# Mutating a minibinder against a (2Fe-2S)-binding protein

The target was a (2Fe-2S)-binding protein, or possibly one domain of it, from a class that carries a small iron-sulfur cluster. Its binding site consisted mostly of loops, bordered by a short stretch of helix, and was rich in basic side chains.

Target sequence: MPKLTVEGYGEFDVPAGKRLVLAMTDEAGVDQLHACGGVAKCTTCRVEFIDGEPETMTDAEKAVLEARGIEGARLSCQIVCNHDMTVRAISRFEGSGRKDSGPRPADEVQP

Starting binder, 89 residues: GPFDEREFGFDPNDPVSVYIAFDEALLKGLFPIMKRLARRHGLSNRQLQNFLDRAEYAFVDEVRDRRTITMREVRDFMIREFYKKFGRQ

A model of the two together, with the target as the first chain:
Amino acid sequence: MPKLTVEGYGEFDVPAGKRLVLAMTDEAGVDQLHACGGVAKCTTCRVEFIDGEPETMTDAEKAVLEARGIEGARLSCQIVCNHDMTVRAISRFEGSGRKDSGPRPADEVQP
Amino acid sequence: GPFDEREFGFDPNDPVSVYIAFDEALLKGLFPIMKRLARRHGLSNRQLQNFLDRAEYAFVDEVRDRRTITMREVRDFMIREFYKKFGRQ
Repeated sequence: MPKLTVEGYGEFDVPAGKRLVLAMTDEAGVDQLHACGGVAKCTTCRVEFIDGEPETMTDAEKAVLEARGIEGARLSCQIVCNHDMTVRAISRFEGSGRKDSGPRPADEVQP
Repeated sequence: GPFDEREFGFDPNDPVSVYIAFDEALLKGLFPIMKRLARRHGLSNRQLQNFLDRAEYAFVDEVRDRRTITMREVRDFMIREFYKKFGRQ
């Protein structure tokens, strides 16, 4: 099982192929935002990689990061846990002023 | 001018369509403006992105009675929200 380390939350064994946004929530217990429901139409699922950043990026992720001018962060909804990763949460529900974190993302990467 | 009069359409009852319009306005020219404003106020890129997330959410309420908005209106909204959060310099 890949190990997901989230700074300030600990280390967690996660199922291989699980979406990083879901592993942040389910295994690590982070109140991770995903306002659009994990379909790469917002940036609230962004995380910072400390180690294990994938070399690949979906076209949808690339487009959103460029539109928002985001540097040094990735969209956790577009990444699956296939190897050990160390990340820092960026956008959390606590302190956001939002009513909820958004629709729960599907088990499969979308779009 | 043509930049300020550019229109973006959305369904006010579908927040995702509103988020798409917001991000399109940033892509089509508002992001450099917001980046310069953030730099003048000493904000990190992380602080700017957190602000943009909050503005995106607030934008749903701003346009709840509308189906289109101009670039000028999005810019004025974003600047107003920015000063509400960080104050004028």

All structures and binding outcomes described here were predicted computationally rather than measured.

At the start, binder helix 1 lay against target A35, K41, A67 and R68, while helix 2 touched target R68 and G69. Helix 3 made mostly polar contacts, reaching target R46, E48, R68, S91 and R98. Each variant was made from the working design, the best one so far, and compared with it.

## N45E

N45E came out far behind in the prediction. Binder N45, in helix 3, had only grazed the target loop from G69 to E71, yet with glutamate there the binder could not be placed reliably. The longer side chain may have crowded the loop, and its charge may have repelled target E71.

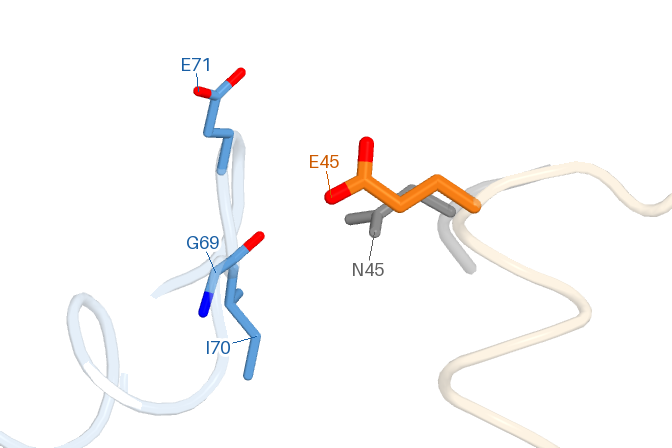
N45E beside target G69, I70 and E71, with the old side chain gray, the new one orange and target residues blue. Only one of the repeated predictions is pictured each time, with dashes for its possible hydrogen bonds; the text goes by what most predictions agree on, which may be fewer bonds.

## R46Y

Predicted affinity was essentially unchanged by R46Y, which was not kept. Binder R46, in helix 3, had formed a salt bridge with target E48, whereas tyrosine found no lasting partner. The bridge apparently contributed little, as is common for ion pairs exposed to water.

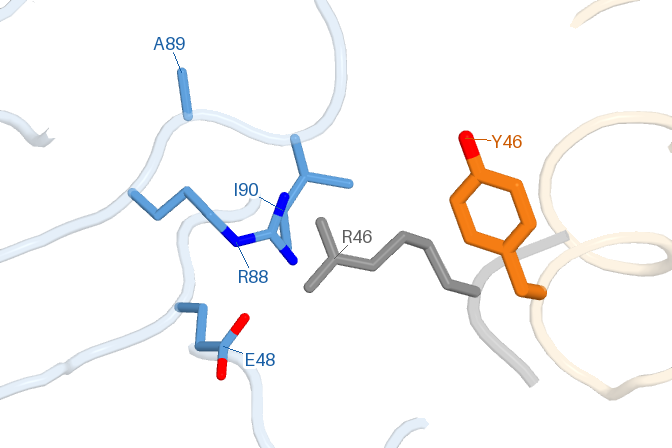
R46Y near target E48, R88, A89 and I90.

## L52Q

The calculation strongly disfavored L52Q. The leucine, in helix 3, had rested against target R68, and the glutamine variant had no well-defined binding mode. Arginine has a hydrocarbon stem beneath its charged tip, which a nonpolar neighbor probably suited better than an amide.

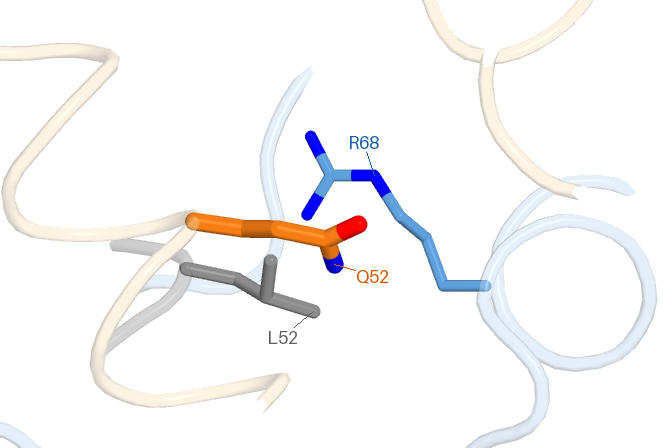
L52Q next to target R68.

## D53E

With D53E, predicted affinity rose sharply. The aspartate in helix 3 had formed salt bridges with target R46 and R68, a hydrogen bond to S91 and a backbone hydrogen bond with R98. Glutamate gave up R68 but kept the rest, and it also hydrogen-bonded to target T43 and packed against T44. Its extra methylene probably let the carboxylate reach this polar loop.

Elsewhere, binder N45 gained a hydrogen bond to the backbone of target E71, binder Q49 lost one to target R68, and binder R46 came close to the like-charged target R46. D53E entered the working design.

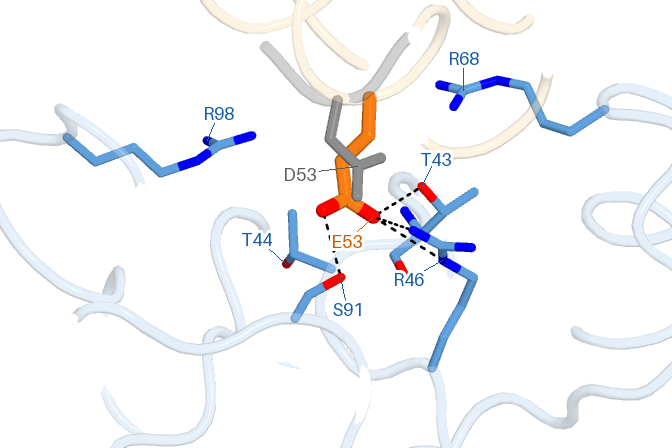
D53E among target T43, T44, R46, R68, S91 and R98.

## F22Q and Y57Q

Together, F22Q and Y57Q put the variant far behind in the prediction. Binder F22, in helix 1, had leaned on target R68, while Y57, in helix 3, had lain against target R98 and hydrogen-bonded to the K99 backbone. No convincing complex emerged with the glutamines. Aromatic rings pack well against arginine, so either loss could have been responsible.

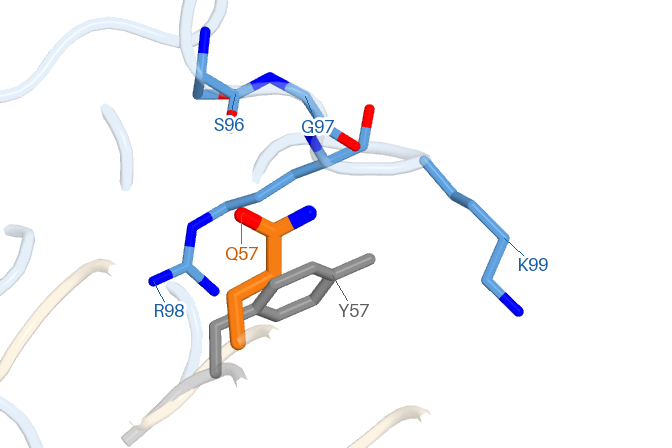
Y57Q near target S96, G97, R98 and K99.

## Q49S

Predicted affinity fell steeply with Q49S. The glutamine in helix 3 had hydrogen-bonded to the backbone of target R68 and packed against R68 and I70. Serine, though also polar, was probably too short to do the same, and the binder's placement became uncertain.

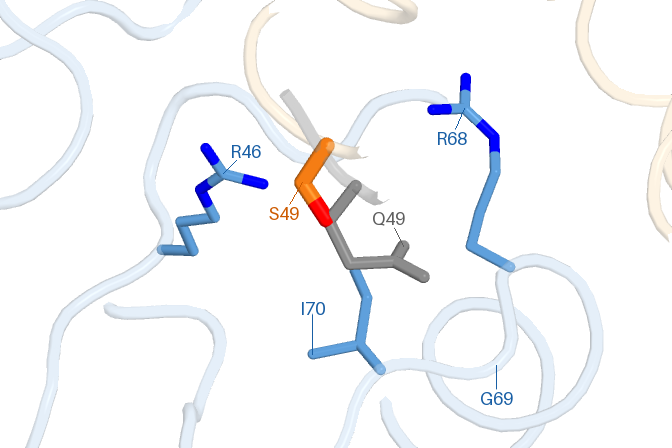
Q49S beside target R46, R68, G69 and I70.

## E53L

E53L was heavily disfavored by the calculation. Leucine could neither pair with target R46 nor accept side-chain hydrogen bonds from T43 and S91, and no dependable pose was found. The value of binder E53 therefore seemed to lie in its carboxylate rather than its bulk.

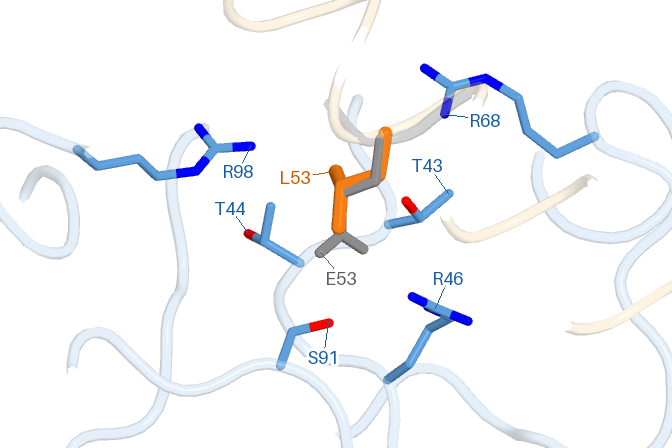
E53L overlaid on the working design's pose, with target T43, T44, R46, R68, S91 and R98.

## N45Y

The N45Y variant finished far behind in the prediction. Binder N45 by now hydrogen-bonded to the backbone of target G69 and E71, and tyrosine left the complex poorly defined. A large ring plausibly could not fit where a small amide had approached the main chain.

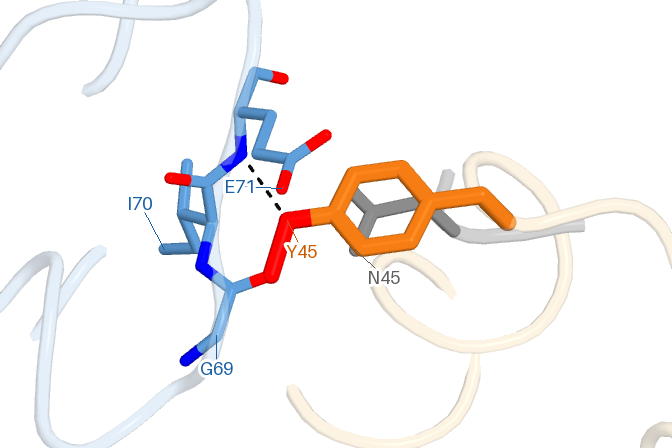
N45Y beside target G69, I70 and E71.

## F31L

F31L came out ahead in the prediction. Phenylalanine, in helix 2, had touched target A67, R68 and G69, whereas leucine touched only R68. Binder L26 lost its packing against target R68, but binder V16 now met target K41, binder R46 met target I90, and binder E53 hydrogen-bonded to the target T44 backbone. The smaller side chain may have let the rest of the interface settle. F31L joined D53E in the working design.

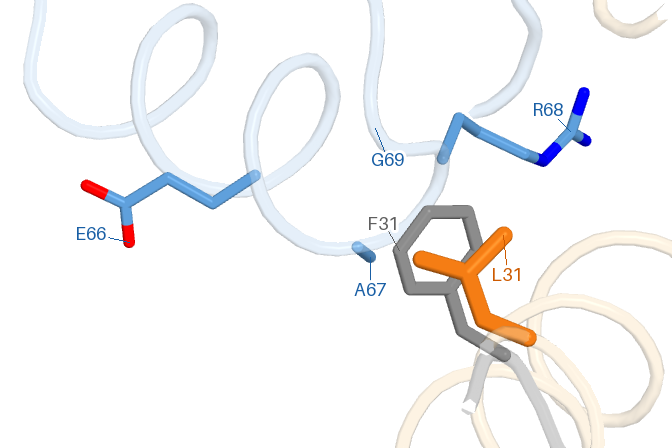
F31L near target E66, A67, R68 and G69.

## Q49F and E53D

Combining Q49F with E53D caused a large fall in predicted affinity, and the binder had no clear position. Phenylalanine could not replace the hydrogen bonds from binder Q49 to the backbone of target R68 and G69, while aspartate shortened the reach toward target T43 and T44. Aspartate had already fared worse at position 53, so the separate cost of Q49F remained unknown.

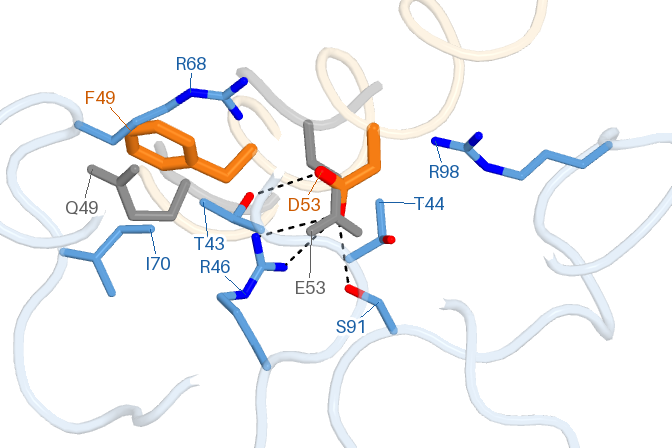
Q49F and E53D among target T43, T44, R46, R68, I70, S91 and R98.

## L31H and E53K

The calculation strongly disfavored L31H with E53K and gave no trustworthy complex. Histidine put a polar ring where binder L31 had packed against target R68, and lysine reversed the charge that had paired with target R46. Repulsion was a likely cause, although neither mutation was tested alone.

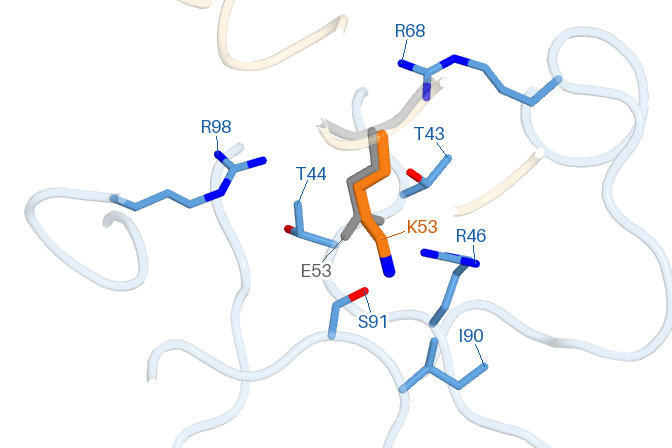
E53K overlaid on the working design's pose, with target T43, T44, R46, S91 and their neighbors.

## P15K

P15K landed far behind in the prediction. Binder P15, in helix 1, had no persistent contact with the target, so the contacts did not explain why the variant lacked a reliable pose. Proline may have helped to shape that end of the helix.

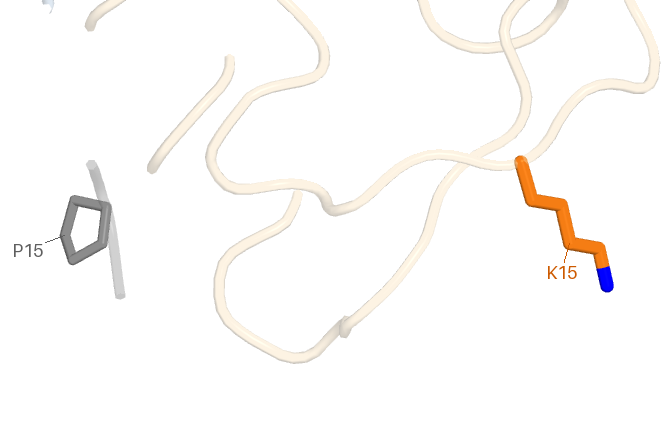
P15K overlaid on the working design's pose, with no target residue close enough to draw.

## E53R

Predicted affinity fell sharply with E53R, and the binding mode was unresolved. A long cation replaced the carboxylate that had engaged target T43, R46 and S91. This single mutation strengthened the inference that binder position 53 needed an acid.

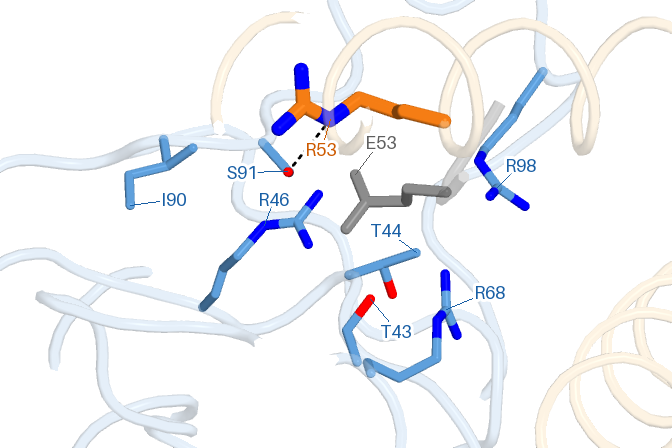
E53R among target T43, T44, R46, R68, I90, S91 and R98.

## L26G and E56M

The pair L26G and E56M was strongly disfavored by the calculation. Binder L26, in helix 1, had only brushed target A67 and R68, and glycine made no lasting contact. In helix 3, methionine traded the salt bridge between binder E56 and target R68 for packing against target C42.

Binder Y19 and Y57 found new contacts, but V16 left target K41, and the backbone hydrogen bonds with target R98 and K99 disappeared. The lost salt bridge, a helix loosened by glycine, or both could have accounted for the result.

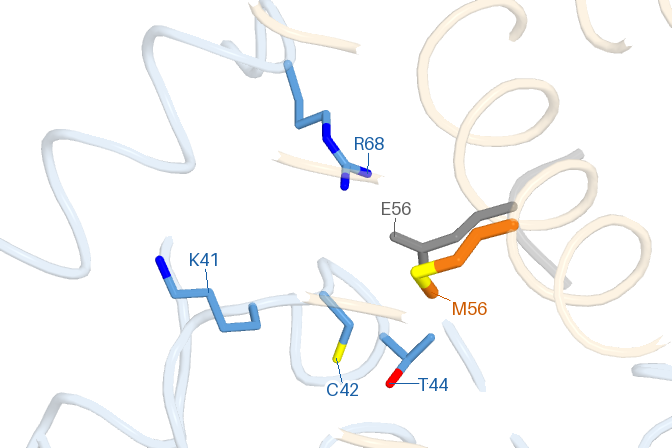
E56M near target K41, C42, T44 and R68.

## N45H

N45H trailed far behind in the prediction, with no settled pose. Histidine can form hydrogen bonds, but apparently could not replace those from binder N45 to the backbone of target G69 and E71. Like glutamate and tyrosine, it is larger than asparagine, which suggested limited room.

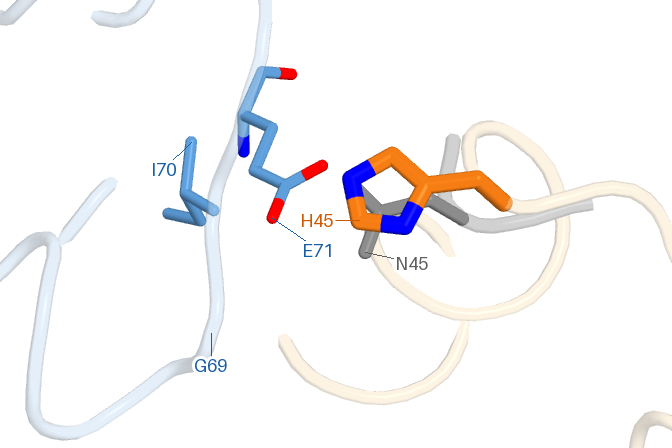
N45H beside target G69, I70 and E71.

## F22I

With F22I, predicted affinity fell. Isoleucine did not maintain the packing of binder F22 against target R68, and binder E53 lost its hydrogen bond to the target T44 backbone. The branched side chain probably lacked the reach and flat face of the ring.

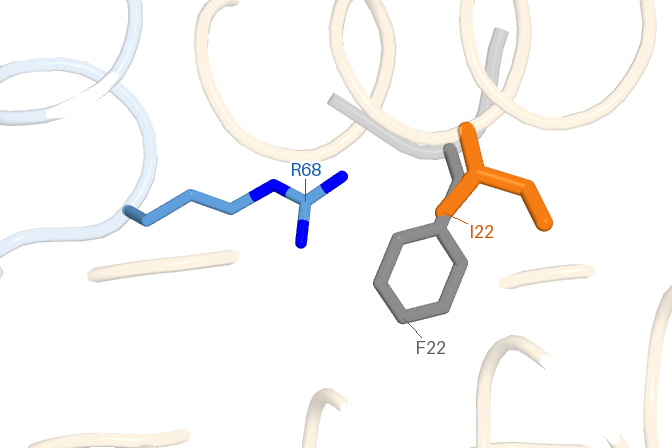
F22I next to target R68.

## Q49E and E56D

The calculation favored Q49E with E56D. Binder E49 still packed against target I70, added a salt bridge with target R46, and hydrogen-bonded to the backbone of E71 in place of R68 and G69. Binder D56 retained the salt bridge with target R68 and also packed against it.

Nearby, binder L27 met target E66, binder L52 met target R68, and binder N45 exchanged its bonds to the target backbone for one to the E71 side chain. Another acid beside target R46 made chemical sense, but the gain could not be assigned to either mutation. Both entered the working design.

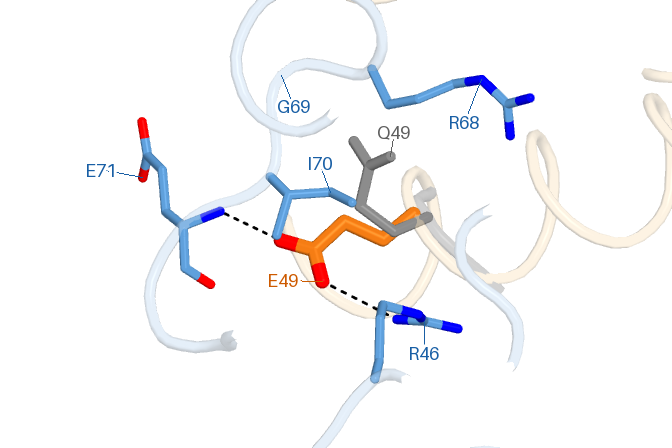
Q49E among target R46, R68, G69, I70 and E71.

## D23N

D23N moved ahead in the prediction and was carried forward. The aspartate in helix 1 had touched target A67 and formed a salt bridge with R68. Asparagine instead hydrogen-bonded to target R68 and to the backbone of K41. An amide can both donate and accept hydrogen bonds, and linking these separate target segments may have outweighed the lost charge.

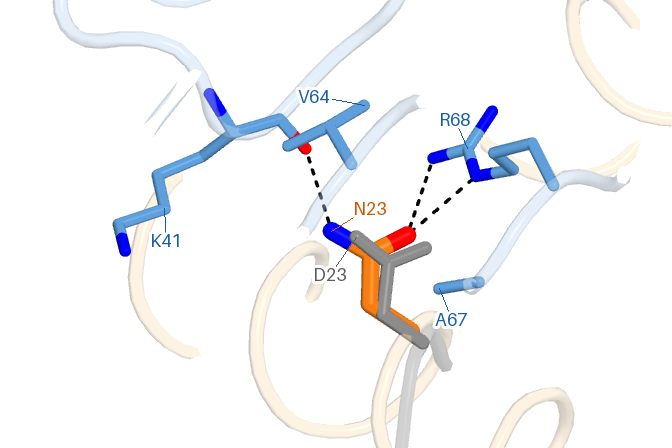
D23N near target K41, V64, A67 and R68.

## E5R and E73Q

E5R with E73Q came out level in the prediction, and the working design stayed as it was. Binder position 5, in a loop, and position 73, in helix 4, had no persistent target contact before or after, which probably explained their tolerance.

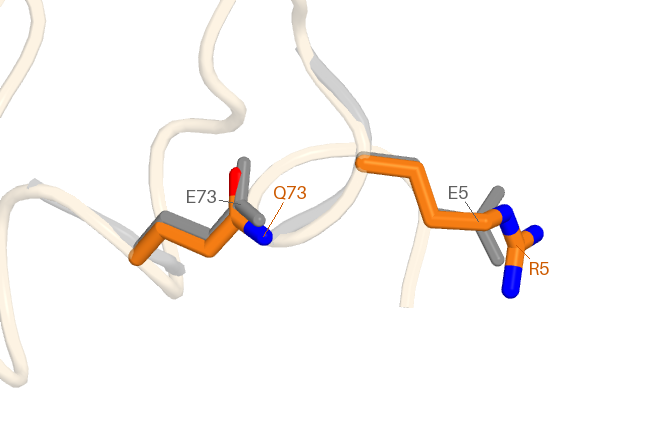
E5R and E73Q, with no target residue close enough to draw.

## The design carrying D23N, F31L, Q49E, D53E and E56D

The best design combined these five mutations. It came out far ahead of the starting binder in the prediction, with a confidently modelled interface.

Final sequence: GPFDEREFGFDPNDPVSVYIAFNEALLKGLLPIMKRLARRHGLSNRQLENFLERADYAFVDEVRDRRTITMREVRDFMIREFYKKFGRQ

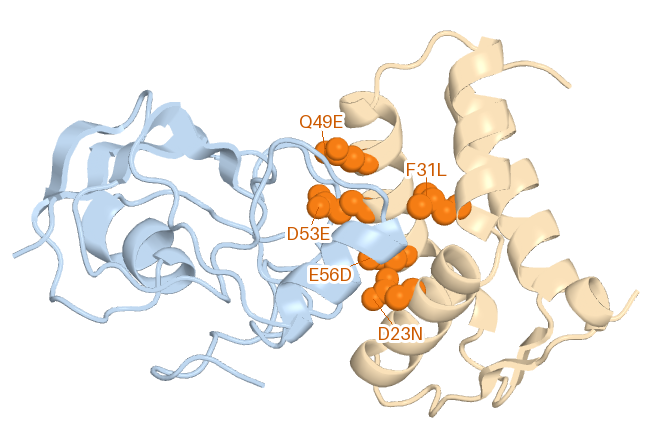
The final complex, with the target pale blue, the binder pale orange and the side chains that differ from the start as orange spheres.

## What this target wants from a binder

The predictions favored an acidic face on binder helix 3. The clearest preference was for glutamate at position 53, long enough to reach target T43 and T44 while pairing with target R46. Shorter, nonpolar and positive replacements all fared far worse. Binder E49 and D56, favored as a pair, engaged target R46 and R68 respectively.

Around these charges, the calculation preferred small amides at binder positions 23 and 45, and hydrophobic residues near target R68: phenylalanine at 22 and leucine at 31 and 52, although L52 made no steady contact in the final model. Binder V16, Y19 and I20 covered target K41, and binder Y57 lay against target R98, but none was mutated on its own.

The predictions argued against larger residues at binder position 45, serine at 49, glutamine at 52 and lysine in place of P15. They did not reward every salt bridge: the one from binder R46 was dispensable, and the one from D23 was better exchanged for an amide that also reached the target's backbone.